How does an antibody hold a surface where a run of acidic side chains lies right beside a greasy patch? Carboxylates are costly to pull away from water, while hydrocarbon surfaces are fussy about shape. That is the problem at this site on a nickel superoxide dismutase from the Microgenomates group.

The target's sequence is MNILRMVDGVFAPRIVWAHCDVPCGIYKRDAMETAAETVVKMVEKLINSPEVDEEDKQSPLNFHNNMTRYVVVKDQHAEICKREALILWTDFFKEEHIENYPDLHDKVWKITKLCSDCKREVNADKANELLKQVRVLGDILEASQKSAK

We start from this antibody Fv: VH: DVQLQESGPSLVKPSQTLSLTCSVTGDSISSNEWSWIRKFPGNRLEYMGYVKDNGKTHYNPSLKSRISITRDTSKNQYYLDLNSVTTEDTATYYCANLRRGYWGQGTLVTVSA VL: DIVLTQSPATLSVTPGNSVSLSCRASQSVLISLHWYQQKSHESPRLLIKYAFIRQSGIPSRFSGSGSGTDFTLSINSVETEDFGMYFCQQRFGLPYTFGGGTKLEIK

Computed backbone of the complex, before any changes:
């Protein structure tokens, strides 16, 4: 594993929090979905990590370091995914969208709960469900942008 | 679809050697780590030892020089020999791949005069 | 040898309630702590590897946590099939060792 690629994955450019303070008119599904995909990928790495060589004193330490880094990236991206979904929910979606998608609030609530679950545990089913629901919300976003005015 | 099966005597006299065979199907014993574990009356589990890559072994120091674990890769079997047994060696013996979580059914071996 | 101390020795629970089982190591094993279930007349079944990685086919009501010396197996909403013995095992150092077990039984 290339350390520079791992660092890029962990420390990807942060979305500026002030983005929500000034309406930019730019609402995209990409950040939300990439974060959810990263959660799925980290869960796969956690589940499929190579076995430790117990006769090598360094092997348990390297294993622990790698697993810890996967957990950190999973937690960070579950939080990014939650934040991005909430930004769409509060800043883009309006009452007219609820008329077309009456379960929208429930969908966003479910996404945020799945994000929280993915932070607390290693669970492939929940991570995949998160990605599925995030993609559904992304489809709703695109459809709603095309129907504007 | 990996299966491990213990075979051998159920009764061994004190001072004799306990000899068991583990037959493995669905995976090759020439790689990975293959262990013997025993469970005493009272539910205490004890790791006995393993054989792994190229025949390398490790034995629990509690068994010292009494234990030997060998293998025959052409038969896909590995073996336990425990010398100079006493009644304290009465236990259910399991073969296992601890890293993969595969266990045999276990075989009760009683050491009695 | 690394000693694993499990508590409680016996835990009585009504199905539907949640429980936590403790395993404490005499020295740090990092996350090299594994959990097994063993029902009467059966072989041990691996539940959790490396403190928190649930094995394939294990119900989601089982979860593991901890690192270093203090580890917990949690079972949310215990089902009747869950009763039996639970063992922790360390594979941080040789010889590998097991805890003394916790018996989970119906109240």

Numbering runs sequentially along each chain, and the antibody's residues are always marked heavy or light. The structures and binding effects here are all predictions, and none is an experimental finding.

The target's acidic loop runs through E51, V52, D53, E54 and E55. Its hydrophobic patch includes L46, I47, P60, F63, M67 and V71 on helices, with V122 from another loop.

We begin with heavy N54→D, at a CDR-H2 position that makes no lasting contact with the target. The substitution is predicted to weaken binding. The aspartate finds no partner either, and heavy K56 loses its salt bridge to target E55, perhaps because the new charge competes for the lysine.

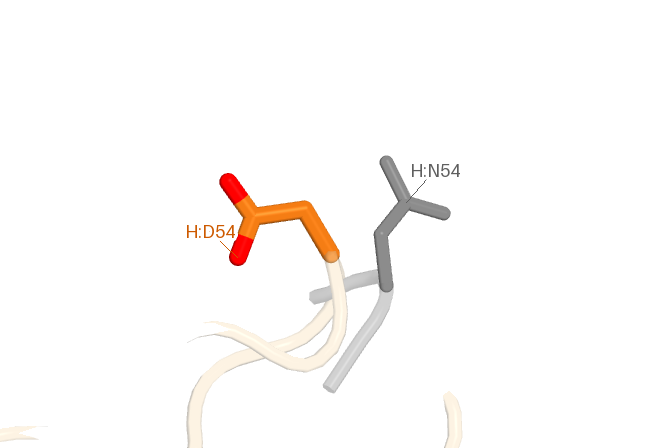
Heavy N54→D, with no target residue near enough to draw; in these close-ups old side chains are gray, new ones orange and target residues blue. The close-ups each come from a single predicted structure, whose polar contacts are dashed; the text follows the consensus of the predictions, so the two can differ.

Back on the starting design, take light Y50→N with light I53→L, both in CDR-L2. The tyrosine rests against target V52 and F63, and the isoleucine against L46, I47, M67 and V122. This variant comes out far behind in the prediction. It cannot be placed reliably on the target, so we can only suspect that losing the ring, reshaping the aliphatic side chain, or both, spoils the fit.

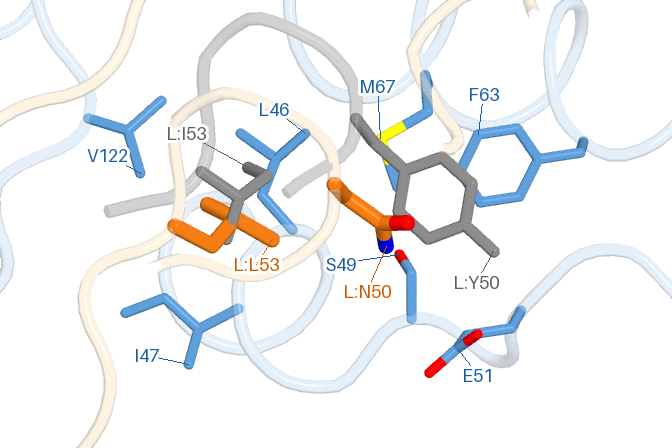
Light Y50→N and I53→L, with target L46, I47, F63, M67 and V122.

Now pair light I53→V, in that same hydrophobic cluster, with light R54→V, where the arginine grazes target E121, V122 and N123. Predicted binding weakens. The pose is again uncertain, and either a missing carbon or a missing charge could be responsible.

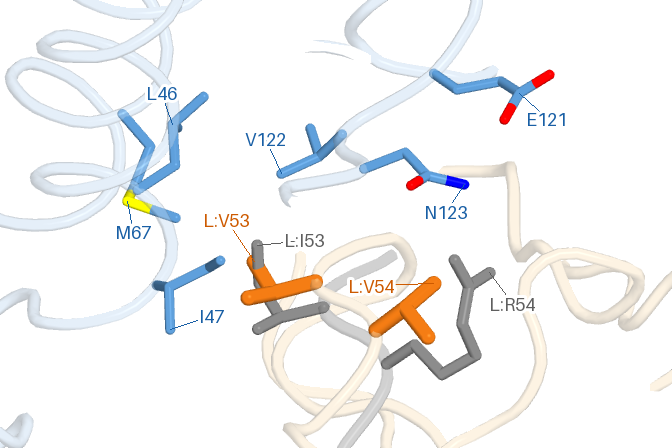
Light I53→V and R54→V, with target L46, I47, M67 and E121 to N123.

In CDR-L3, we combine light F92→Y and light Y96→I. The phenylalanine lies against target P60, while the tyrosine touches E54 and hydrogen-bonds to it. The pair is predicted to strengthen binding and becomes the best design so far. Light Y92 stays on P60, light I96 makes no persistent contact, and light L94 now meets target E55. The loop may settle more comfortably, though neither substitution can claim the credit alone.

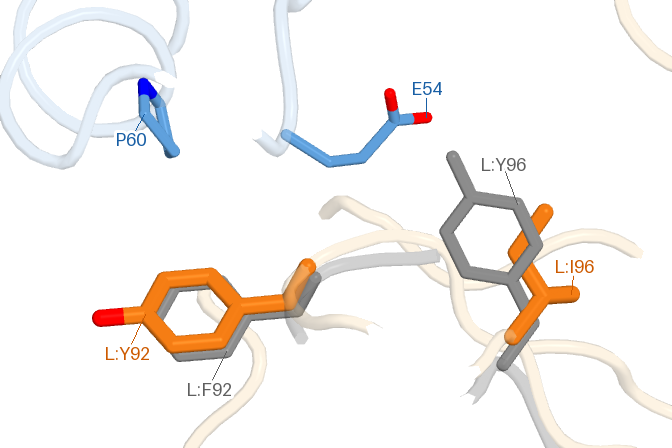
Light F92→Y and Y96→I, with target E54 and P60.

On that background, heavy N54→D returns alongside heavy K56→R. Neither old residue holds the target steadily at this point. The variant comes out ahead in the prediction, and we keep both substitutions. Heavy R56 forms a salt bridge with target E55 and heavy K52 gains one with D53, although heavy R99 loses one with E51. The aspartate still has no target partner. Arginine's reach may explain the different result, but the light chain has changed too.

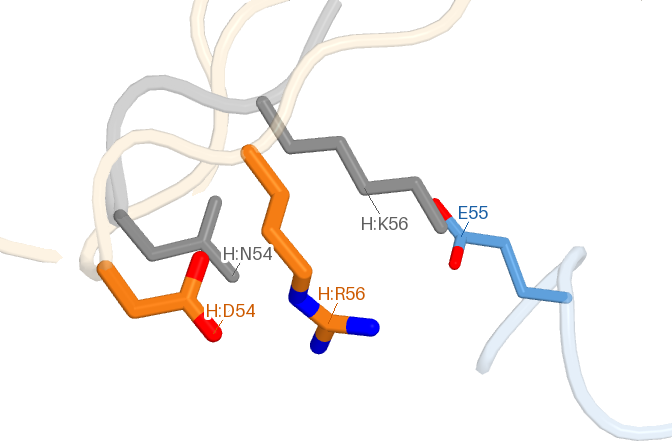
Heavy N54→D and K56→R, with target E55.

Next come light Y50→F and light I53→V. The isoleucine sits in its hydrophobic cluster, and the tyrosine now touches target E51, V52 and F63, hydrogen-bonding to E51 and the V52 backbone. Binding is predicted to weaken sharply, and no dependable pose emerges. Phenylalanine lacks the hydroxyl for those bonds and valine fills less space, so both are plausible causes.

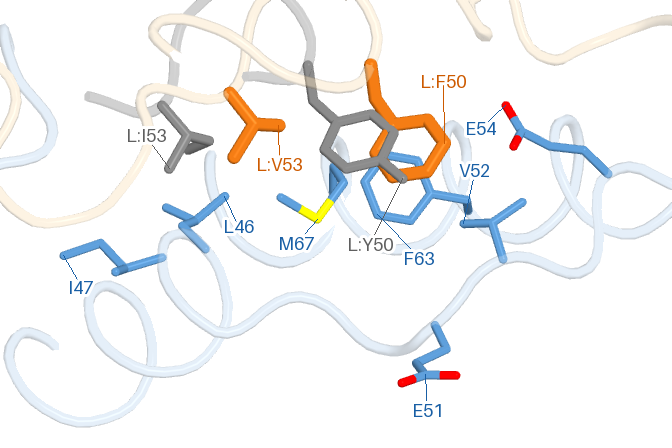
Light Y50→F and I53→V, with target L46, I47, E51, V52, F63 and M67.

What about light Y50→I with light S32→D? This replaces the same tyrosine and a CDR-L1 serine that brushes target V52 and P60. The prediction puts it far behind. Of the tyrosine's partners, isoleucine keeps only F63, and the aspartate merely skims V52. Light F52 also loses target V71, and light I53 loses V122. Lost hydrogen bonds and extra negative charge near an acidic loop may both contribute.

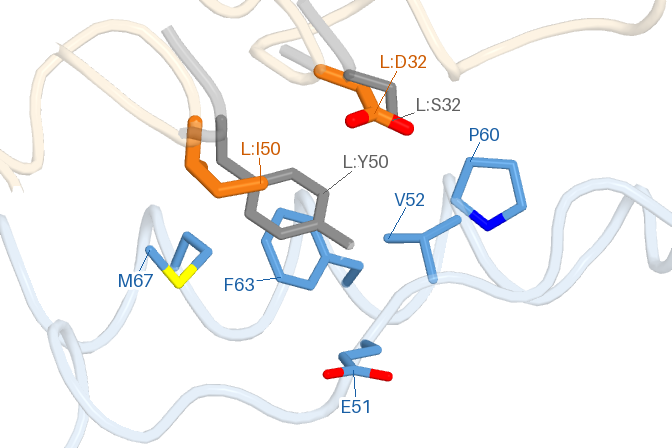
Light Y50→I and S32→D, with target E51, V52, P60, F63 and M67.

Heavy E33→R changes a CDR-H1 glutamate that sits close to target E54. It is predicted to be helpful and joins the best design so far. The arginine forms salt bridges with both D53 and E54, while the bridges from heavy K52 to D53 and heavy R56 to E55 disappear. With only one substitution, the inference is fairly direct: repulsion has become attraction.

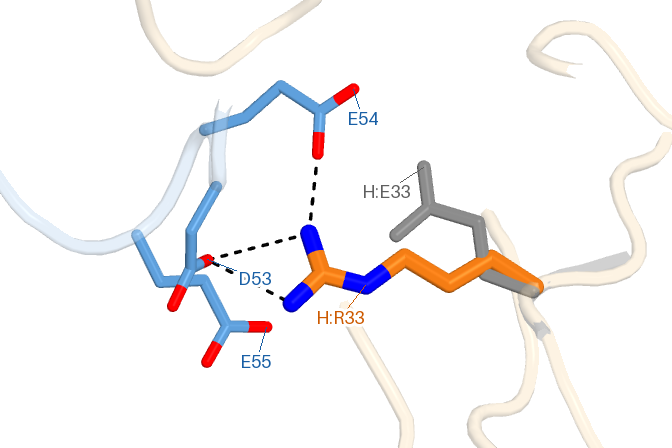
Heavy E33→R, with target D53, E54 and E55.

From there we try light R91→Y with light G93→N. The arginine pairs with target E51 and E54, and the glycine just reaches E54. This combination is predicted to be harmful. The tyrosine touches E54 but cannot replace the salt bridges, the asparagine has no regular partner, and light K49 and Y50 let go of E51. Lost charge is a likely cause, though the loop may also miss glycine's flexibility.

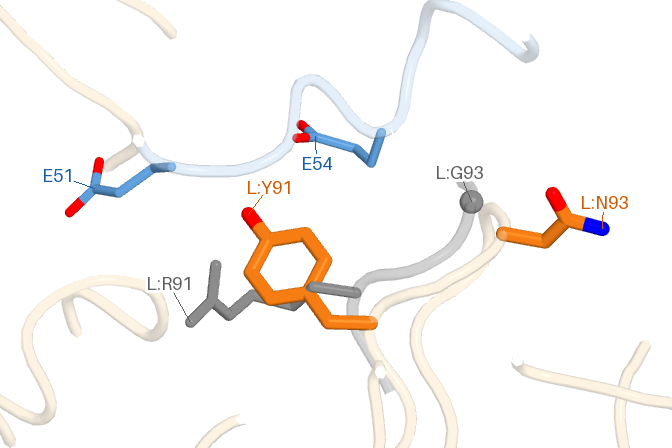
Light R91→Y and G93→N, with target E51 and E54.

Heavy G101→A alters a CDR-H3 residue with no sustained target contact. Predicted binding is essentially unchanged, so we keep the glycine. The methyl group apparently has nothing to engage, and light K49 trades its salt bridge with target E51 for a hydrogen bond to the I47 backbone.

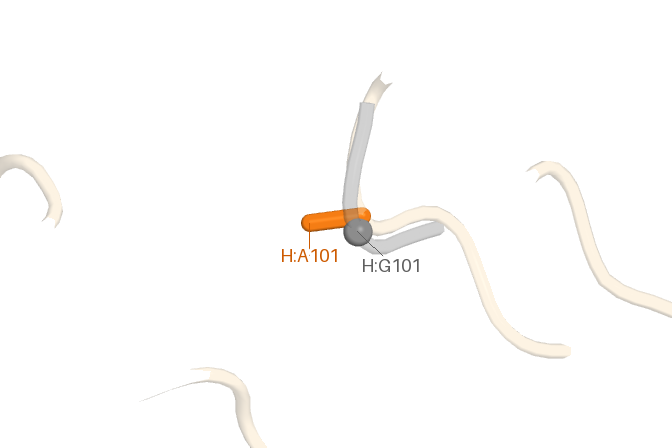
Heavy G101→A, with no target residue close enough to show.

Consider heavy R99→Y with light I53→T. The arginine touches target E51, hydrogen-bonds to the V52 backbone and pairs with E54, while the isoleucine contacts L46, I47, M67 and V122. Predicted binding falls a long way. The tyrosine touches E51 and hydrogen-bonds to E54, but threonine only grazes M67, and light R91 loses its bridge to E54. Both the charged and the hydrophobic parts of the interface seem to suffer.

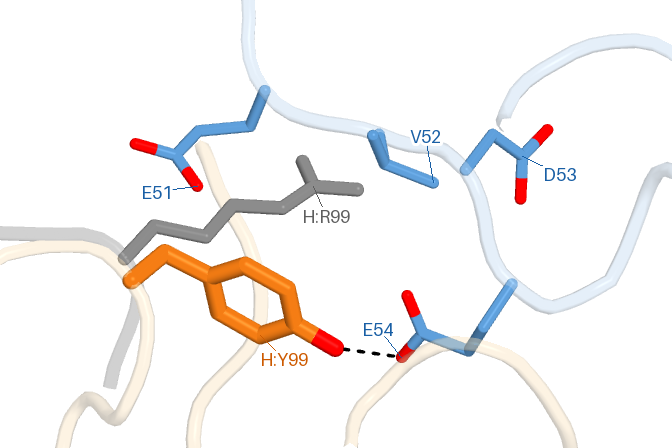
Heavy R99→Y, with target E51, V52, D53 and E54.

Another variant puts light I53→Y into the hydrophobic cluster and makes light Y92→I where the ring meets target P60. It comes out far behind in the prediction, with no trustworthy placement. A ring may be too bulky at the first position or missed at the second.

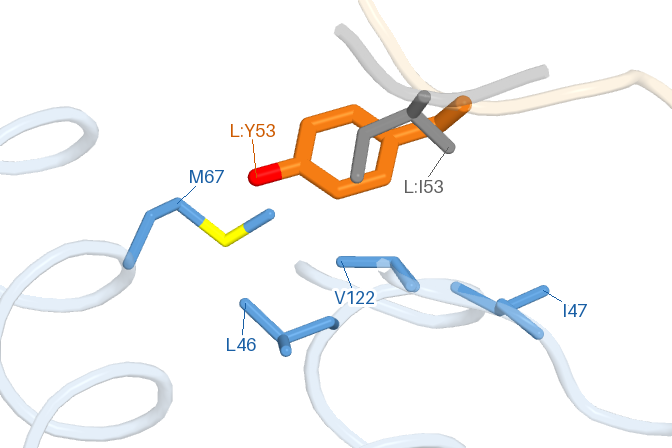
Light I53→Y, with target L46, I47, M67 and V122.

Then we have light I53→K, among those same nonpolar neighbors, with light L94→V, where the leucine leans on target E54 and E55. The pair is predicted to be very harmful. The pose is too uncertain to read, but burying a charge among hydrophobic residues would be costly, and valine shortens the reach to the acidic loop.

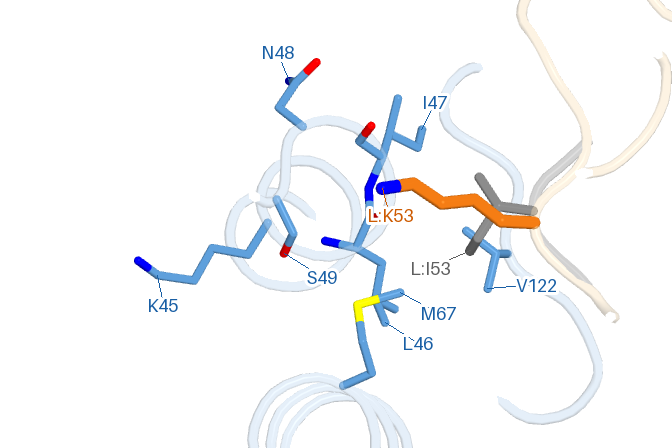
Light I53→K, laid onto the earlier design's pose, with target K45, L46, I47, M67 and V122.

Now take heavy R33→Y and heavy Y50→N. The arginine bridges target D53 and E54, and this tyrosine hydrogen-bonds to E55. The variant is predicted to weaken binding. Heavy Y33 hardly reaches E54 and heavy N50 has no stable contact, which suggests that the acidic loop has lost useful partners.

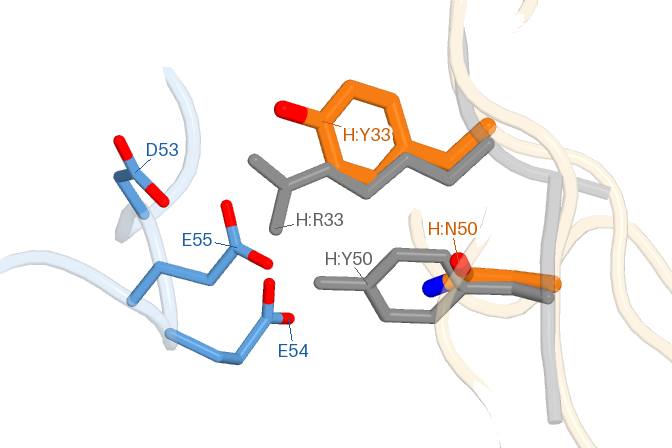
Heavy R33→Y and Y50→N, with target D53, E54 and E55.

We can also combine heavy Y50→R with light Y50→W. The heavy tyrosine bonds to target E55, and the light one spans E51, V52 and F63. Here the prediction is for much weaker binding. The arginine does make a salt bridge with E55, and tryptophan still touches V52 and F63. But the light tyrosine's hydrogen bonds are gone, as are the bridges from light K49 and R91 to E51, and those losses probably outweigh the gain.

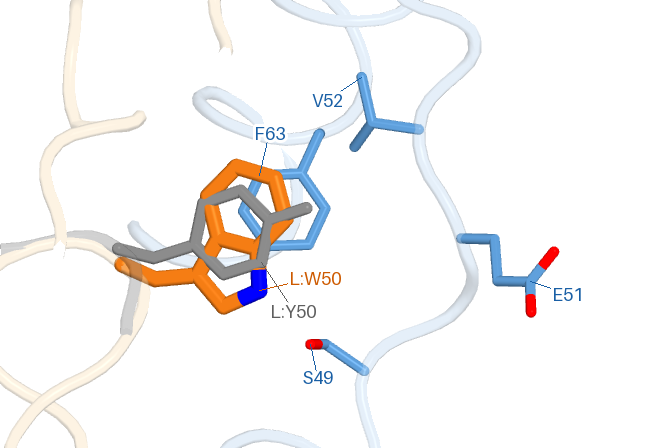
Light Y50→W, with target E51, V52 and F63.

Heavy H58→N replaces a CDR-H2 histidine with no consistent target contact. It is predicted to be harmless but no improvement, so the histidine stays. The asparagine only brushes target E55, presumably too lightly to matter.

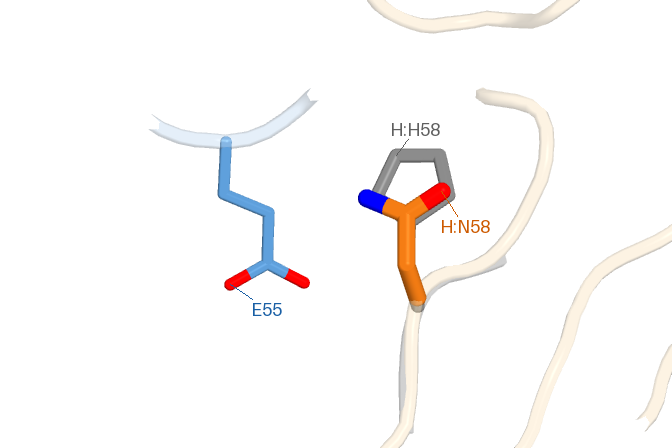
Heavy H58→N, with target E55.

Light S32→W replaces the serine that skims target V52 and P60. This variant lands far behind in the prediction. Tryptophan makes fuller contact with V52, P60 and F63, but light K49 and Y50 lose E51, which turns to heavy N32, R99 and R100. The large ring seems to buy its contacts by disturbing a better arrangement.

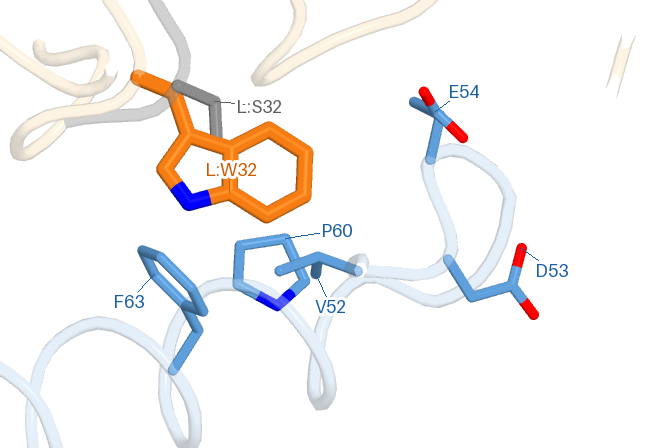
Light S32→W, with target V52, D53, E54, P60 and F63.

The best design overall therefore carries heavy E33→R, N54→D and K56→R with light F92→Y and Y96→I. It comes out far ahead of the start in the prediction, with a confidently modelled interface.

Its sequence is VH: DVQLQESGPSLVKPSQTLSLTCSVTGDSISSNRWSWIRKFPGNRLEYMGYVKDDGRTHYNPSLKSRISITRDTSKNQYYLDLNSVTTEDTATYYCANLRRGYWGQGTLVTVSA VL: DIVLTQSPATLSVTPGNSVSLSCRASQSVLISLHWYQQKSHESPRLLIKYAFIRQSGIPSRFSGSGSGTDFTLSINSVETEDFGMYFCQQRYGLPITFGGGTKLEIK

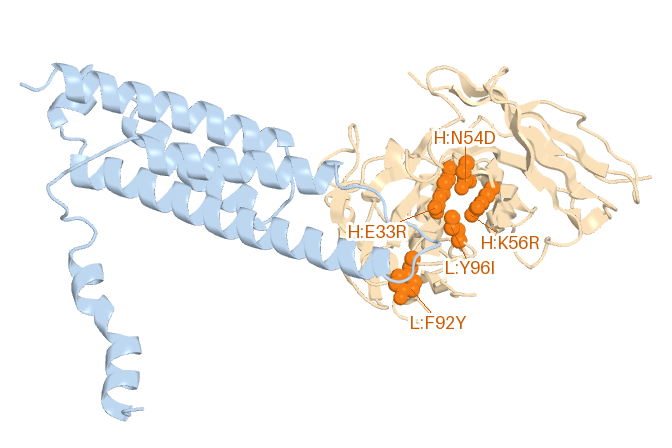
The final complex, with the target pale blue, the binder pale orange and side chains that differ from the start as orange spheres.

So what does this target want? Along the acidic loop, the predictions favor well-placed positive charges and hydrogen-bond donors: heavy R33 for D53 and E54, heavy R99 for E54, heavy Y50 and K52 for E55, light R91 for E51 and E54, and light K49 for E51. The charge reversal at heavy position 33 is the one gain traced to a single substitution.

Over the hydrophobic patch, they favor close-fitting nonpolar side chains: light L30, I31, F52 and I53, with the ring of light Y92 on target P60. Light Y50 joins the two regions, offering a ring to F63 and hydrogen bonds to the loop. Every variant that replaces light Y50 or I53 is predicted to bind less well, although each also carries a second substitution.

The predictions argue against an acid facing target E54, bulk at light position 32, and a polar or charged residue in place of light I53. They also caution against adding a contact at the expense of the network around target E51.